User: One phenylalanine stands out at this site. It lies on a helix of the target, a GGDEF domain-containing protein from unclassified Theionarchaea, and an 87-residue minibinder leans against it. These are the sequences.
Target: MVIALDLDKFGDLTRKMGWTEYSPNPVTRYLSHAVADFAEIHQATILYGLDVERGTEEAQLYCSHPDMDAIVTDLETMRREIRNLSETTLSVGIAHITPDVPVKALKDFHLAKKALKESKRKGRIVVL
Starting binder: SRKLEQVKEVLLEAVNVSLEEDDEDEFVKLFDKTFKNAEKAKTIEEVKSVLKKHKEEMEKIAKKYGKLKEYQALNKLILVKFKEILN

Modelled complex:
């Protein structure tokens, strides 16, 4: 399973709030902690995006033995918390097309990005 | 060995999925080189050497095309898969 997540229209948000774009703010600080905790809970590897020093706006994660229901529940919690903090949204794409074929996880890498694009359009978590 | 074939398959699959997404000449030349060298590899250490060279060259090209973060993430995924196989 590969998970891709991204804050929607984050540049517009930082300008509206008067936040510095390359320093932590309440939203990116929350997302840094949430991504790190998520990775530990689900034994996921952070592929990129976690940046405590500048603030986390996006991330990709790999999980070899995912619990889909638990993962989606925790990602919906992240989406709710971000919406409460700043009225911005978190888009999430998940790809898990080959759960029992470990070498096929590399296809999930690119499919998760496609799922993320659909999440931005639909306004909900997209699973491919 | 089974582990040798599995690490070769991971690297070849990573090249194949990259070719589906990026077709610039510099990327295609690197992917072709990596594919050929991975196929020729006869030991796990040779496959690891091919991966090391692939990672170094990929990041240089990806930086040039504004894709560094994407390919750093893919390279990290390849390493995670190698560790899962060889563990």
């Amino acid at each position: 399973m590969v998970i891709a997540l991204d804050l929607d229209k984050f540049g517009d948000l930082t300008r509206k709030m008067g936040w510095t774009e390359y320093s932590p703010n309440p939203v990116t600080r929350y997302l840094s902690h949430a991504v790190a905790d998520f990775a530990e809970i689900h034994q996921a590897t952070i592929l990129y995006g976690l940046d405590v020093e500048r603030g986390t706006e996006e991330a990709q994660l790999y999980c070899s033995h995912p619990d889909m229901d638990a993962i989606v529940t925790d990602l919906e919690t992240m989406r709710r918390e971000i919406r409460n903090l700043s009225e911005t949204t978190l888009s999430v794409g998940i790809a898990h097309i080959t759960p029992d074929v470990p070498v096929k996880a590399l296809k999930d890498f690119h499919l998760a990005k496609k799922a993320l694009k659909e999440s931005k359009r639909k306004g909900r978590i997209v699973v491919l | 060995s089974r582990k040798l074939e599995q690490v070769k398959e991971v690297l070849l699959e990573a090249v194949n999925v990259s070719l589906e997404e990026d077709d610039e000449d510099e990327f295609v030349k690197l992917f072709d080189k990596t594919f050929k060298n991975a196929e020729k590899a006869k030991t796990i250490e040779e496959v690891k050497s091919v991966l090391k060279k692939h990672k170094e060259e990929m990041e240089k090209i990806a930086k040039k095309y504004g894709k560094l973060k994407e390919y750093q993430a893919l390279n990290k995924l390849i390493l995670v898969k190698f560790k899962e196989i060889l563990n």
What surrounds that phenylalanine?

Expert: It is F109 of the target. Its helix also offers V103, L106, K107, H110 and K113, and beside it are strand residues such as L47, Y48 and Y62. The binder covers this surface with helix 1 and helix 4. Every structure here, and every gain or loss in binding, is a computer's prediction; nothing has been measured at the bench.

User: The first candidate makes two changes, V to S at position 17 and A to M at position 73. What do the old residues do?

Expert: V17, on helix 1, packs against target L106, K107 and H110, while A73, on helix 4, sits against L47, Y48 and F109. Together the changes bring a predicted loss, so the starting design remains the current lead. S17 only grazes H110, and M73 reaches Y48, Q60 and F109 but leaves L47. Serine is small and polar, probably a poor stand-in for valine against L106, though the pair can't be separated.

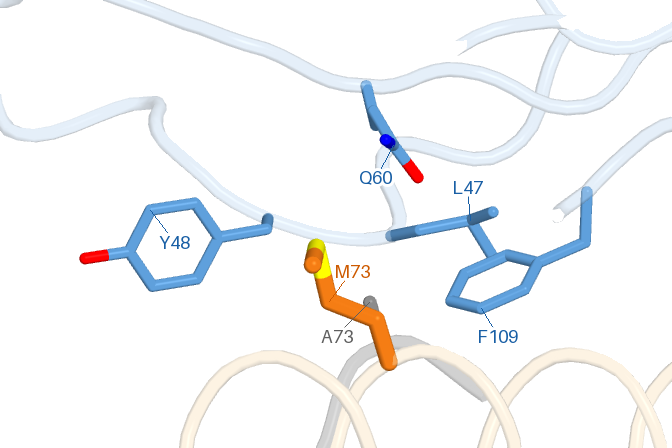
A to M at position 73, with the old side chain gray, the new one orange and target residues L47, Y48, Q60 and F109 blue. Dashes in these pictures mark polar contacts in a single prediction; the text counts only contacts that most of the models share.

User: Next, L to F at position 74 on helix 4. L74 rests on F109. Does a ring suit that spot?

Expert: The model says yes: a predicted gain, and this candidate becomes the current lead. F74 keeps F109 and adds L106, although V17 loses its contact with H110. A larger, aromatic side chain probably covers more of this greasy patch.

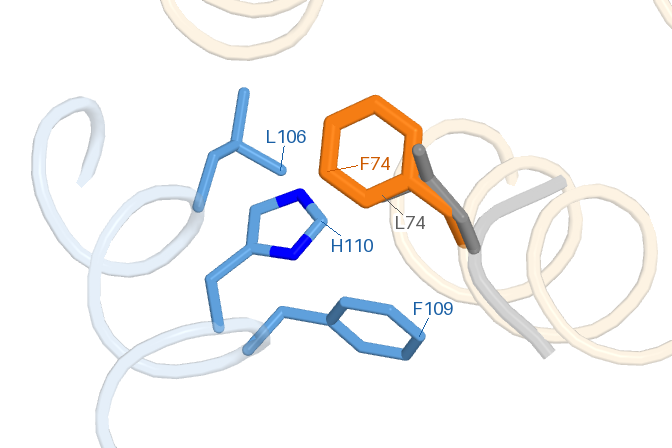
L to F at position 74, near target residues L106, F109 and H110.

User: Then K to R at position 76 and L to N at position 77, side by side on helix 4?

Expert: K76 hydrogen-bonds to the backbone of target I46 and lies along L47. L77 is buried among L47, Y62, L106 and F109. Changing both gives a large predicted loss, and the lead stands. Neither new side chain can be placed with confidence. Polar asparagine likely suits those greasy neighbors badly; arginine's share is unknown.

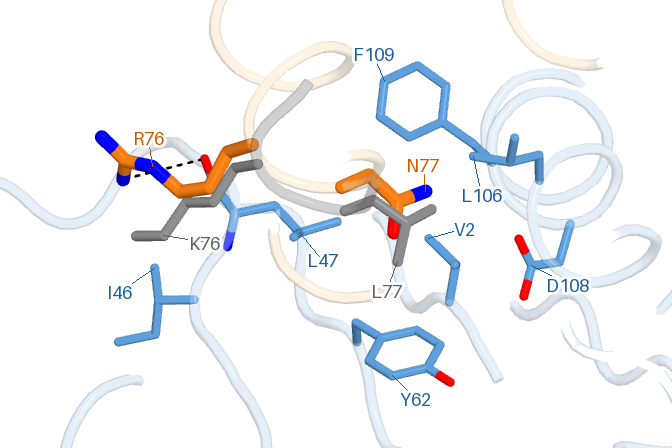
K to R at position 76 and L to N at position 77, near target residues I46, L47, Y62, L106 and F109.

User: What about E to K at position 13 and A to E at position 73? In the current lead, E13 touches V103 and L106 from helix 1, and A73 touches L47 and F109.

Expert: A large predicted loss, so this candidate is dropped. The model finds no reliable position for K13 or E73. A charged glutamate is probably unwelcome beside L47 and F109, but the lysine may contribute too.

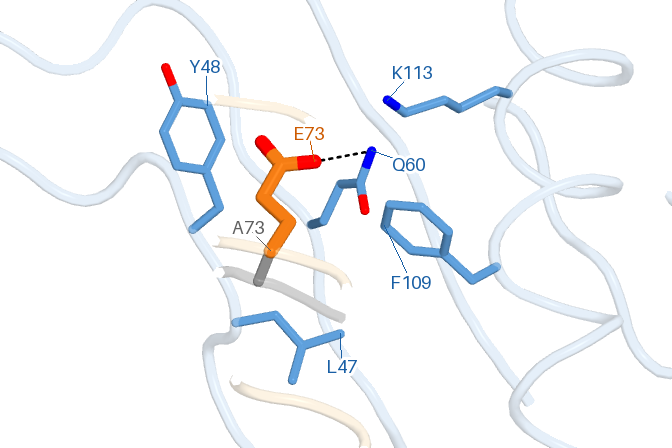
A to E at position 73, near target residues L47, Y48, F109 and K113.

User: Now V to I at position 17, with E to A at position 84?

Expert: V17 packs on L106 and K107, and E84, near the end of helix 4, both hydrogen-bonds to Y62 and packs on it. The result is a predicted loss, and the lead is unchanged. I17 keeps the valine's contacts, while A84 has no lasting contact with the target and E13 slips off L106. Alanine can't replace glutamate's side-chain hydrogen bond, which may be the main cost.

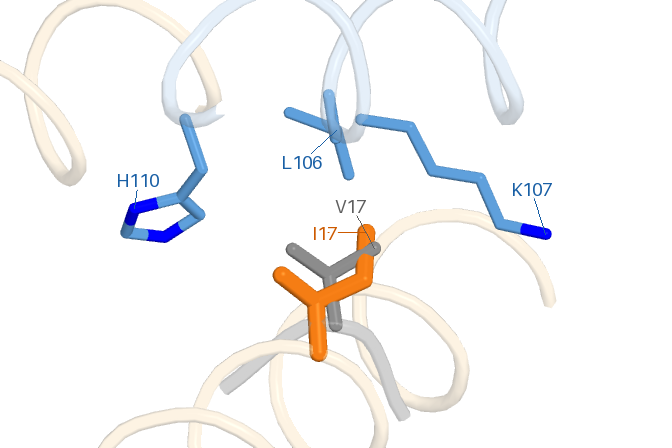
V to I at position 17, near target residues L106, K107 and H110.

User: Suppose E13 becomes Q and E21 becomes M. E13 still touches V103 and L106, and E21 packs on H110.

Expert: There is a predicted loss here too, and the lead holds. Q13 keeps V103 but not L106, M21 moves to F109, and V80 lets go of T45. Glutamine lacks glutamate's negative charge, a plausible cost near the target's K107, but the two changes aren't tested apart.

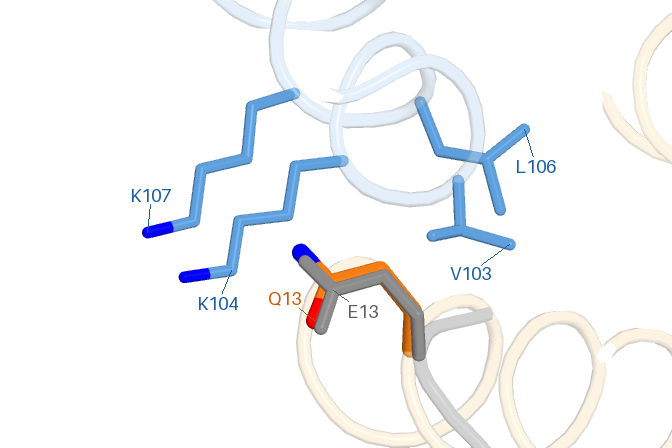
E to Q at position 13, near target residues V103, K104, L106 and K107.

User: And V to L at position 17 with E to M at position 21? V17 has L106 and K107 to itself, and E21 has H110.

Expert: This candidate falls behind the current lead, a predicted loss. Yet L17 keeps both contacts and adds H110, and M21 stays on H110. The only contact that disappears is F74's with L106, so the contacts leave most of the result unexplained.

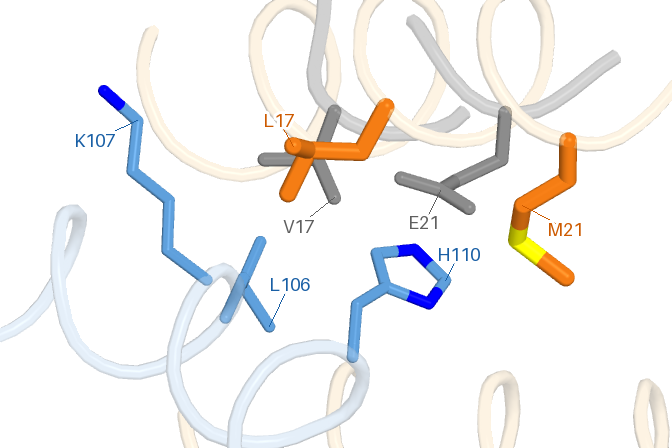
V to L at position 17 and E to M at position 21, near target residues L106, K107 and H110.

User: The next candidate has E to M at position 70 and L to A at position 79, both on helix 4. What would be given up?

Expert: E70 packs on F109 and forms a salt bridge with K113; L79 has no steady contact with the target. The swap yields a predicted gain, and the lead now carries both changes. M70 gives up the salt bridge but covers F109 and H110, while A79 still touches nothing. Greasy methionine may suit F109 better than a charge does, though L79A could also have helped.

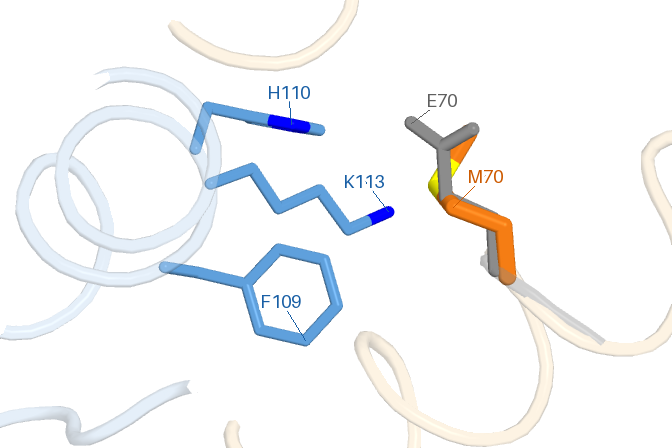
E to M at position 70, near target residues F109, H110 and K113.

User: K76 is still bonded to the I46 backbone and resting on L47, and E84 still holds Y62. What if they become Y and D?

Expert: A large predicted loss follows, and neither change is kept. Y76 packs on T45 and L47 without the hydrogen bond, and D84 just skims Y62. Elsewhere, E13 loses a salt bridge with K107, V17 loses K107 and V80 loses T45. Aspartate is shorter than glutamate, which may explain the weaker hold on Y62.

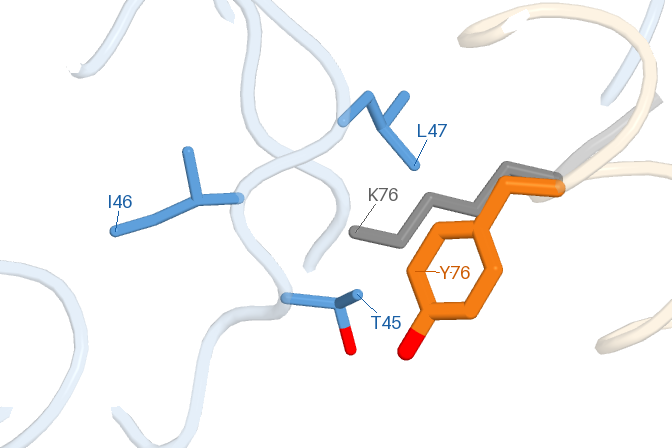
K to Y at position 76, near target residues T45, I46 and L47.

User: How about F to Y at position 74 and K to E at position 76?

Expert: F74 packs on L106 and F109, and K76 has its bond to the I46 backbone and its contact with L47. Against the current lead, the pair shows a large predicted loss. Y74 keeps both of its neighbors; E76 keeps L47 but not the hydrogen bond. E13's salt bridge with K107 and V17's contact with L106 go as well. Reversing the charge at 76 is a likely cause, but tyrosine isn't cleared.

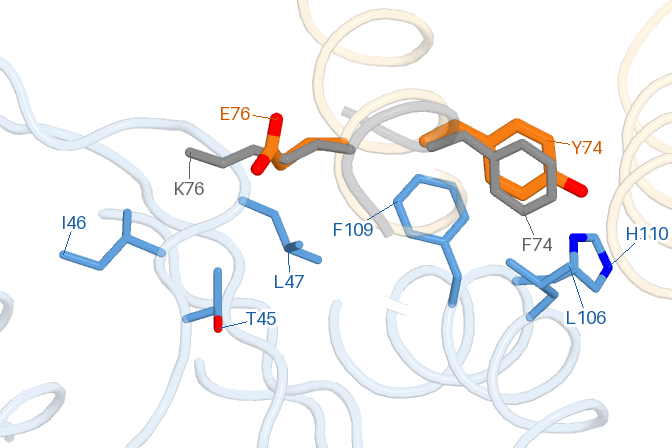
F to Y at position 74 and K to E at position 76, near target residues I46, L47, L106 and F109.

User: On helix 1, E9 only brushes V103 and A14 only brushes L106. Could M at 9 and Y at 14 do more?

Expert: Not in the model, which gives a large predicted loss, so the lead stays. Both new side chains touch their neighbors as lightly as before. What goes is E13's salt bridge with K107 and E84's packing on Y62. Tyrosine's bulk in place of alanine may disturb the fit, but the contacts don't settle it.

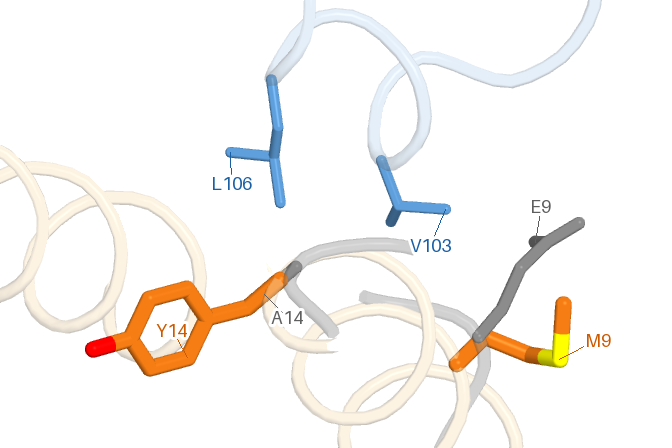
E to M at position 9 and A to Y at position 14, near target residues V103 and L106.

User: Here is a single change, A to V at position 73, where the alanine touches L47, Y48 and F109.

Expert: Small as it is, it brings a large predicted loss, and A73 stays. V73 has no dependable position in the model. With nothing else altered, the loss belongs to this change; the likely reason is that there is little room for extra bulk.

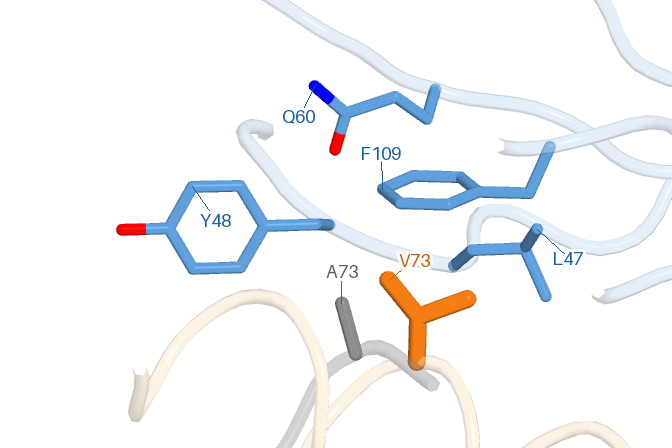
A to V at position 73, near target residues L47, Y48, Q60 and F109.

User: Now E to Q at position 21 and K to L at position 81. E21 packs on H110. K81 hydrogen-bonds to Y62 and to the backbone of P102, and packs on P102 and A105.

Expert: Despite the lost hydrogen bonds, this is a predicted gain, and both changes join the lead. L81 packs on Y62, P102, A105 and L106, while Q21 stays on H110. A14 gains L106, L77 gains A105, and E84 gains a hydrogen bond to S64. Leucine probably suits this mostly greasy pocket, though the gain belongs to the pair.

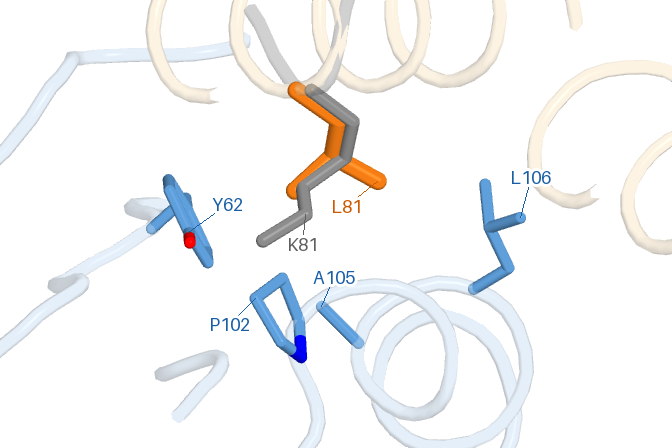
K to L at position 81, near target residues Y62, P102, A105 and L106.

User: V10 on helix 1 packs on V103, and A73 is where it was. What about L at 10 and N at 73?

Expert: Compared with the current lead, a predicted loss. L10 adds L106 to V103, but N73 drops L47, keeping Y48 and F109. A14 also loses L106, L77 loses A105 and V80 loses T45. Polar asparagine is probably a poor match for L47, although leucine's effect is not isolated.

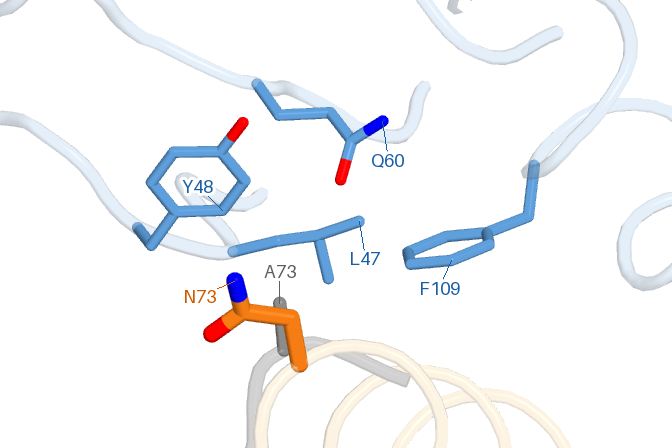
A to N at position 73, near target residues L47, Y48, Q60 and F109.

User: And K to E at position 52, on helix 3?

Expert: K52 has no steady contact with the target. The prediction shows neither gain nor loss, and the lead is left as it is. E52 makes no steady contact either, so even a reversed charge seems to matter little there.

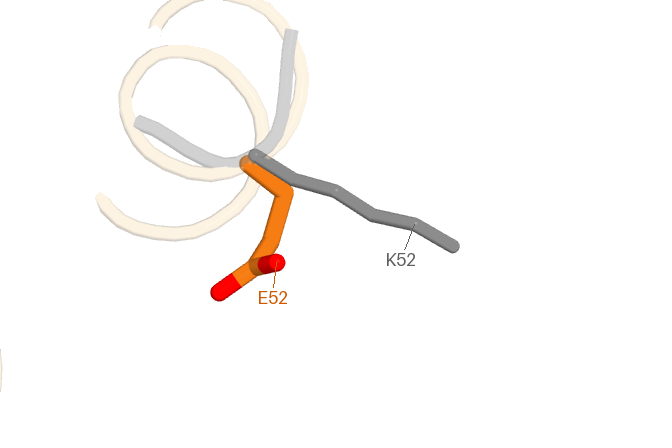
K to E at position 52, with no target residue close enough to be drawn.

User: Then A to W at position 73 and E to Y at position 84? A73 touches L47, Y48 and F109; E84 packs on Y62 and hydrogen-bonds to Y62 and S64.

Expert: That costs a large predicted loss, and the lead survives. Neither aromatic side chain is placed reliably. Tryptophan is far bulkier than alanine, probably too big for the spot, but the tyrosine may share the blame.

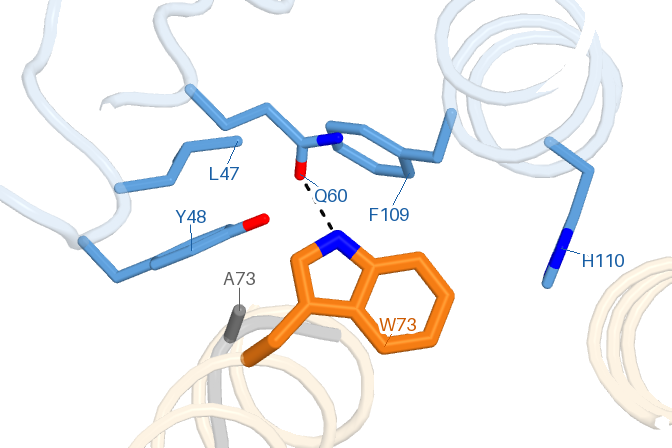
A to W at position 73, near target residues L47, Y48, F109 and H110.

User: V17 now packs on L106 alone. What does F do there, as the only change?

Expert: It produces a large predicted loss, so V17 is kept. F17 touches H110 instead of L106, and E13 loses L106 too. The ring is probably too large to sit where valine does.

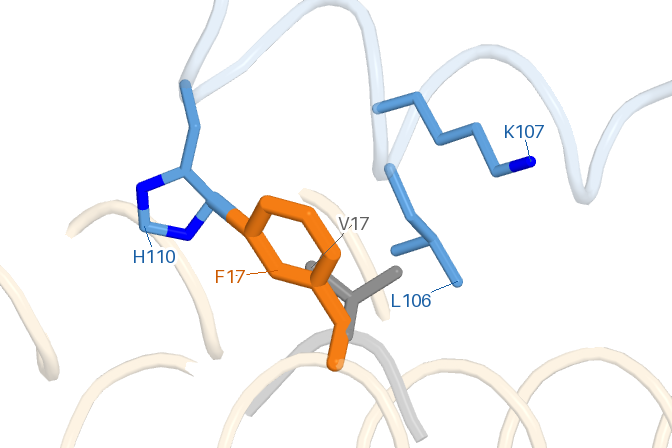
V to F at position 17, near target residues L106, K107 and H110.

User: What of E to P at position 9 and V to T at position 80? E9 packs on V103, and V80, on helix 4, on T45 and Y62.

Expert: No predicted change, and the lead is not replaced. P9 touches V103 only faintly, and T80 keeps Y62 but not T45. Threonine is close to valine in size, which may be why the pair is tolerated.

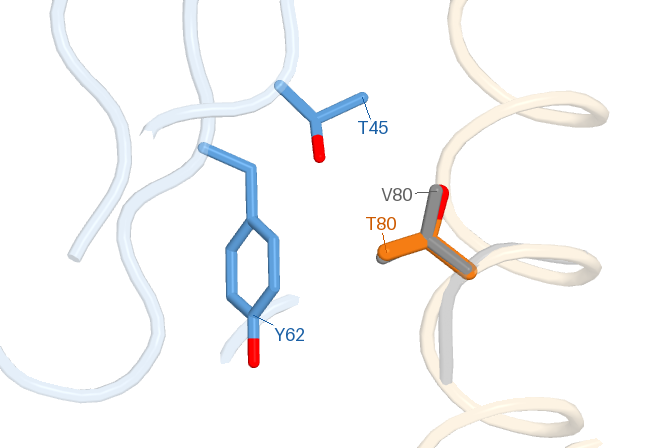
V to T at position 80, near target residues T45 and Y62.

User: And V to T at position 80 again, now with L to I at position 81? L81 packs on Y62, P102, A105 and L106.

Expert: Level with the current lead once more: no predicted gain or loss, so nothing is carried forward. T80 again keeps only Y62, and I81 keeps P102 and L106. V17 picks up H110 while A14 loses L106. Isoleucine is as greasy as leucine, which may soften the lost contacts.

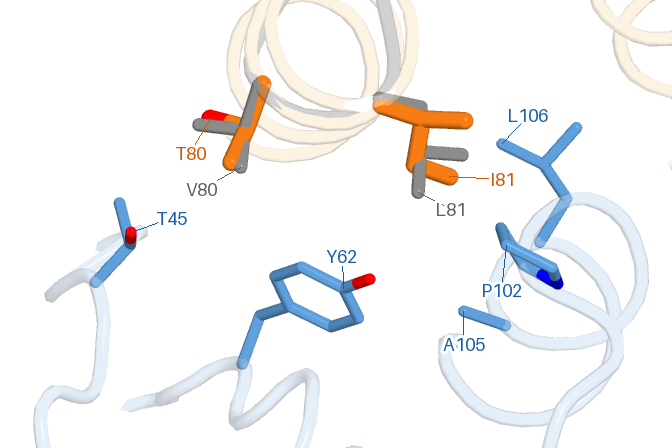
V to T at position 80 and L to I at position 81, near target residues T45, Y62, P102, A105 and L106.

User: Which design comes out best, then?

Expert: The lead that took in Q21 and L81. It also carries F74, M70 and A79, and shows a large predicted gain over the starting design, with a confidently modelled interface.
Final binder: SRKLEQVKEVLLEAVNVSLEQDDEDEFVKLFDKTFKNAEKAKTIEEVKSVLKKHKEEMEKIAKKYGKLKMYQAFNKLIAVLFKEILN

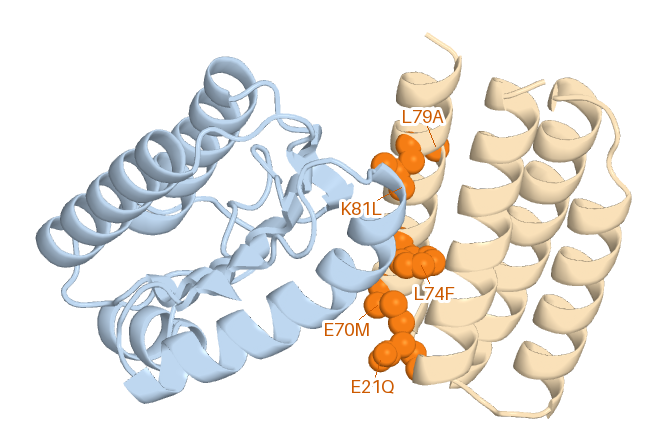
The whole final complex, with the target pale blue, the binder pale orange and the side chains that differ from the start as orange spheres.

User: So what does this target want from a binder?

Expert: The predictions favor a greasy stripe on helix 4, set against F109, L106 and the neighboring strands. F at 74 is the clearest improvement, since it was changed alone. M at 70 and L at 81 also look favorable, but each arrived with a partner. L77 fills the middle of the stripe, and asparagine there was part of a large predicted loss.

Position 73 wants to stay alanine. Valine alone is costly there, and M, E, N and W all appear in losing pairs. On helix 1, valine suits position 17: phenylalanine alone is costly, and S, I and L each lose in company.

Polar side chains matter at the edges. K76 reaches the I46 backbone, E84 holds Y62 and S64, and E13 pairs with K107. Every replacement tried at these three came with a predicted loss, though always alongside another change. Position 80 looks more forgiving, and 52, away from the target, seems free to vary.

So the model's advice is to keep greasy side chains over F109 and L106, keep K76, E84 and E13, and avoid bulk or charge at 73.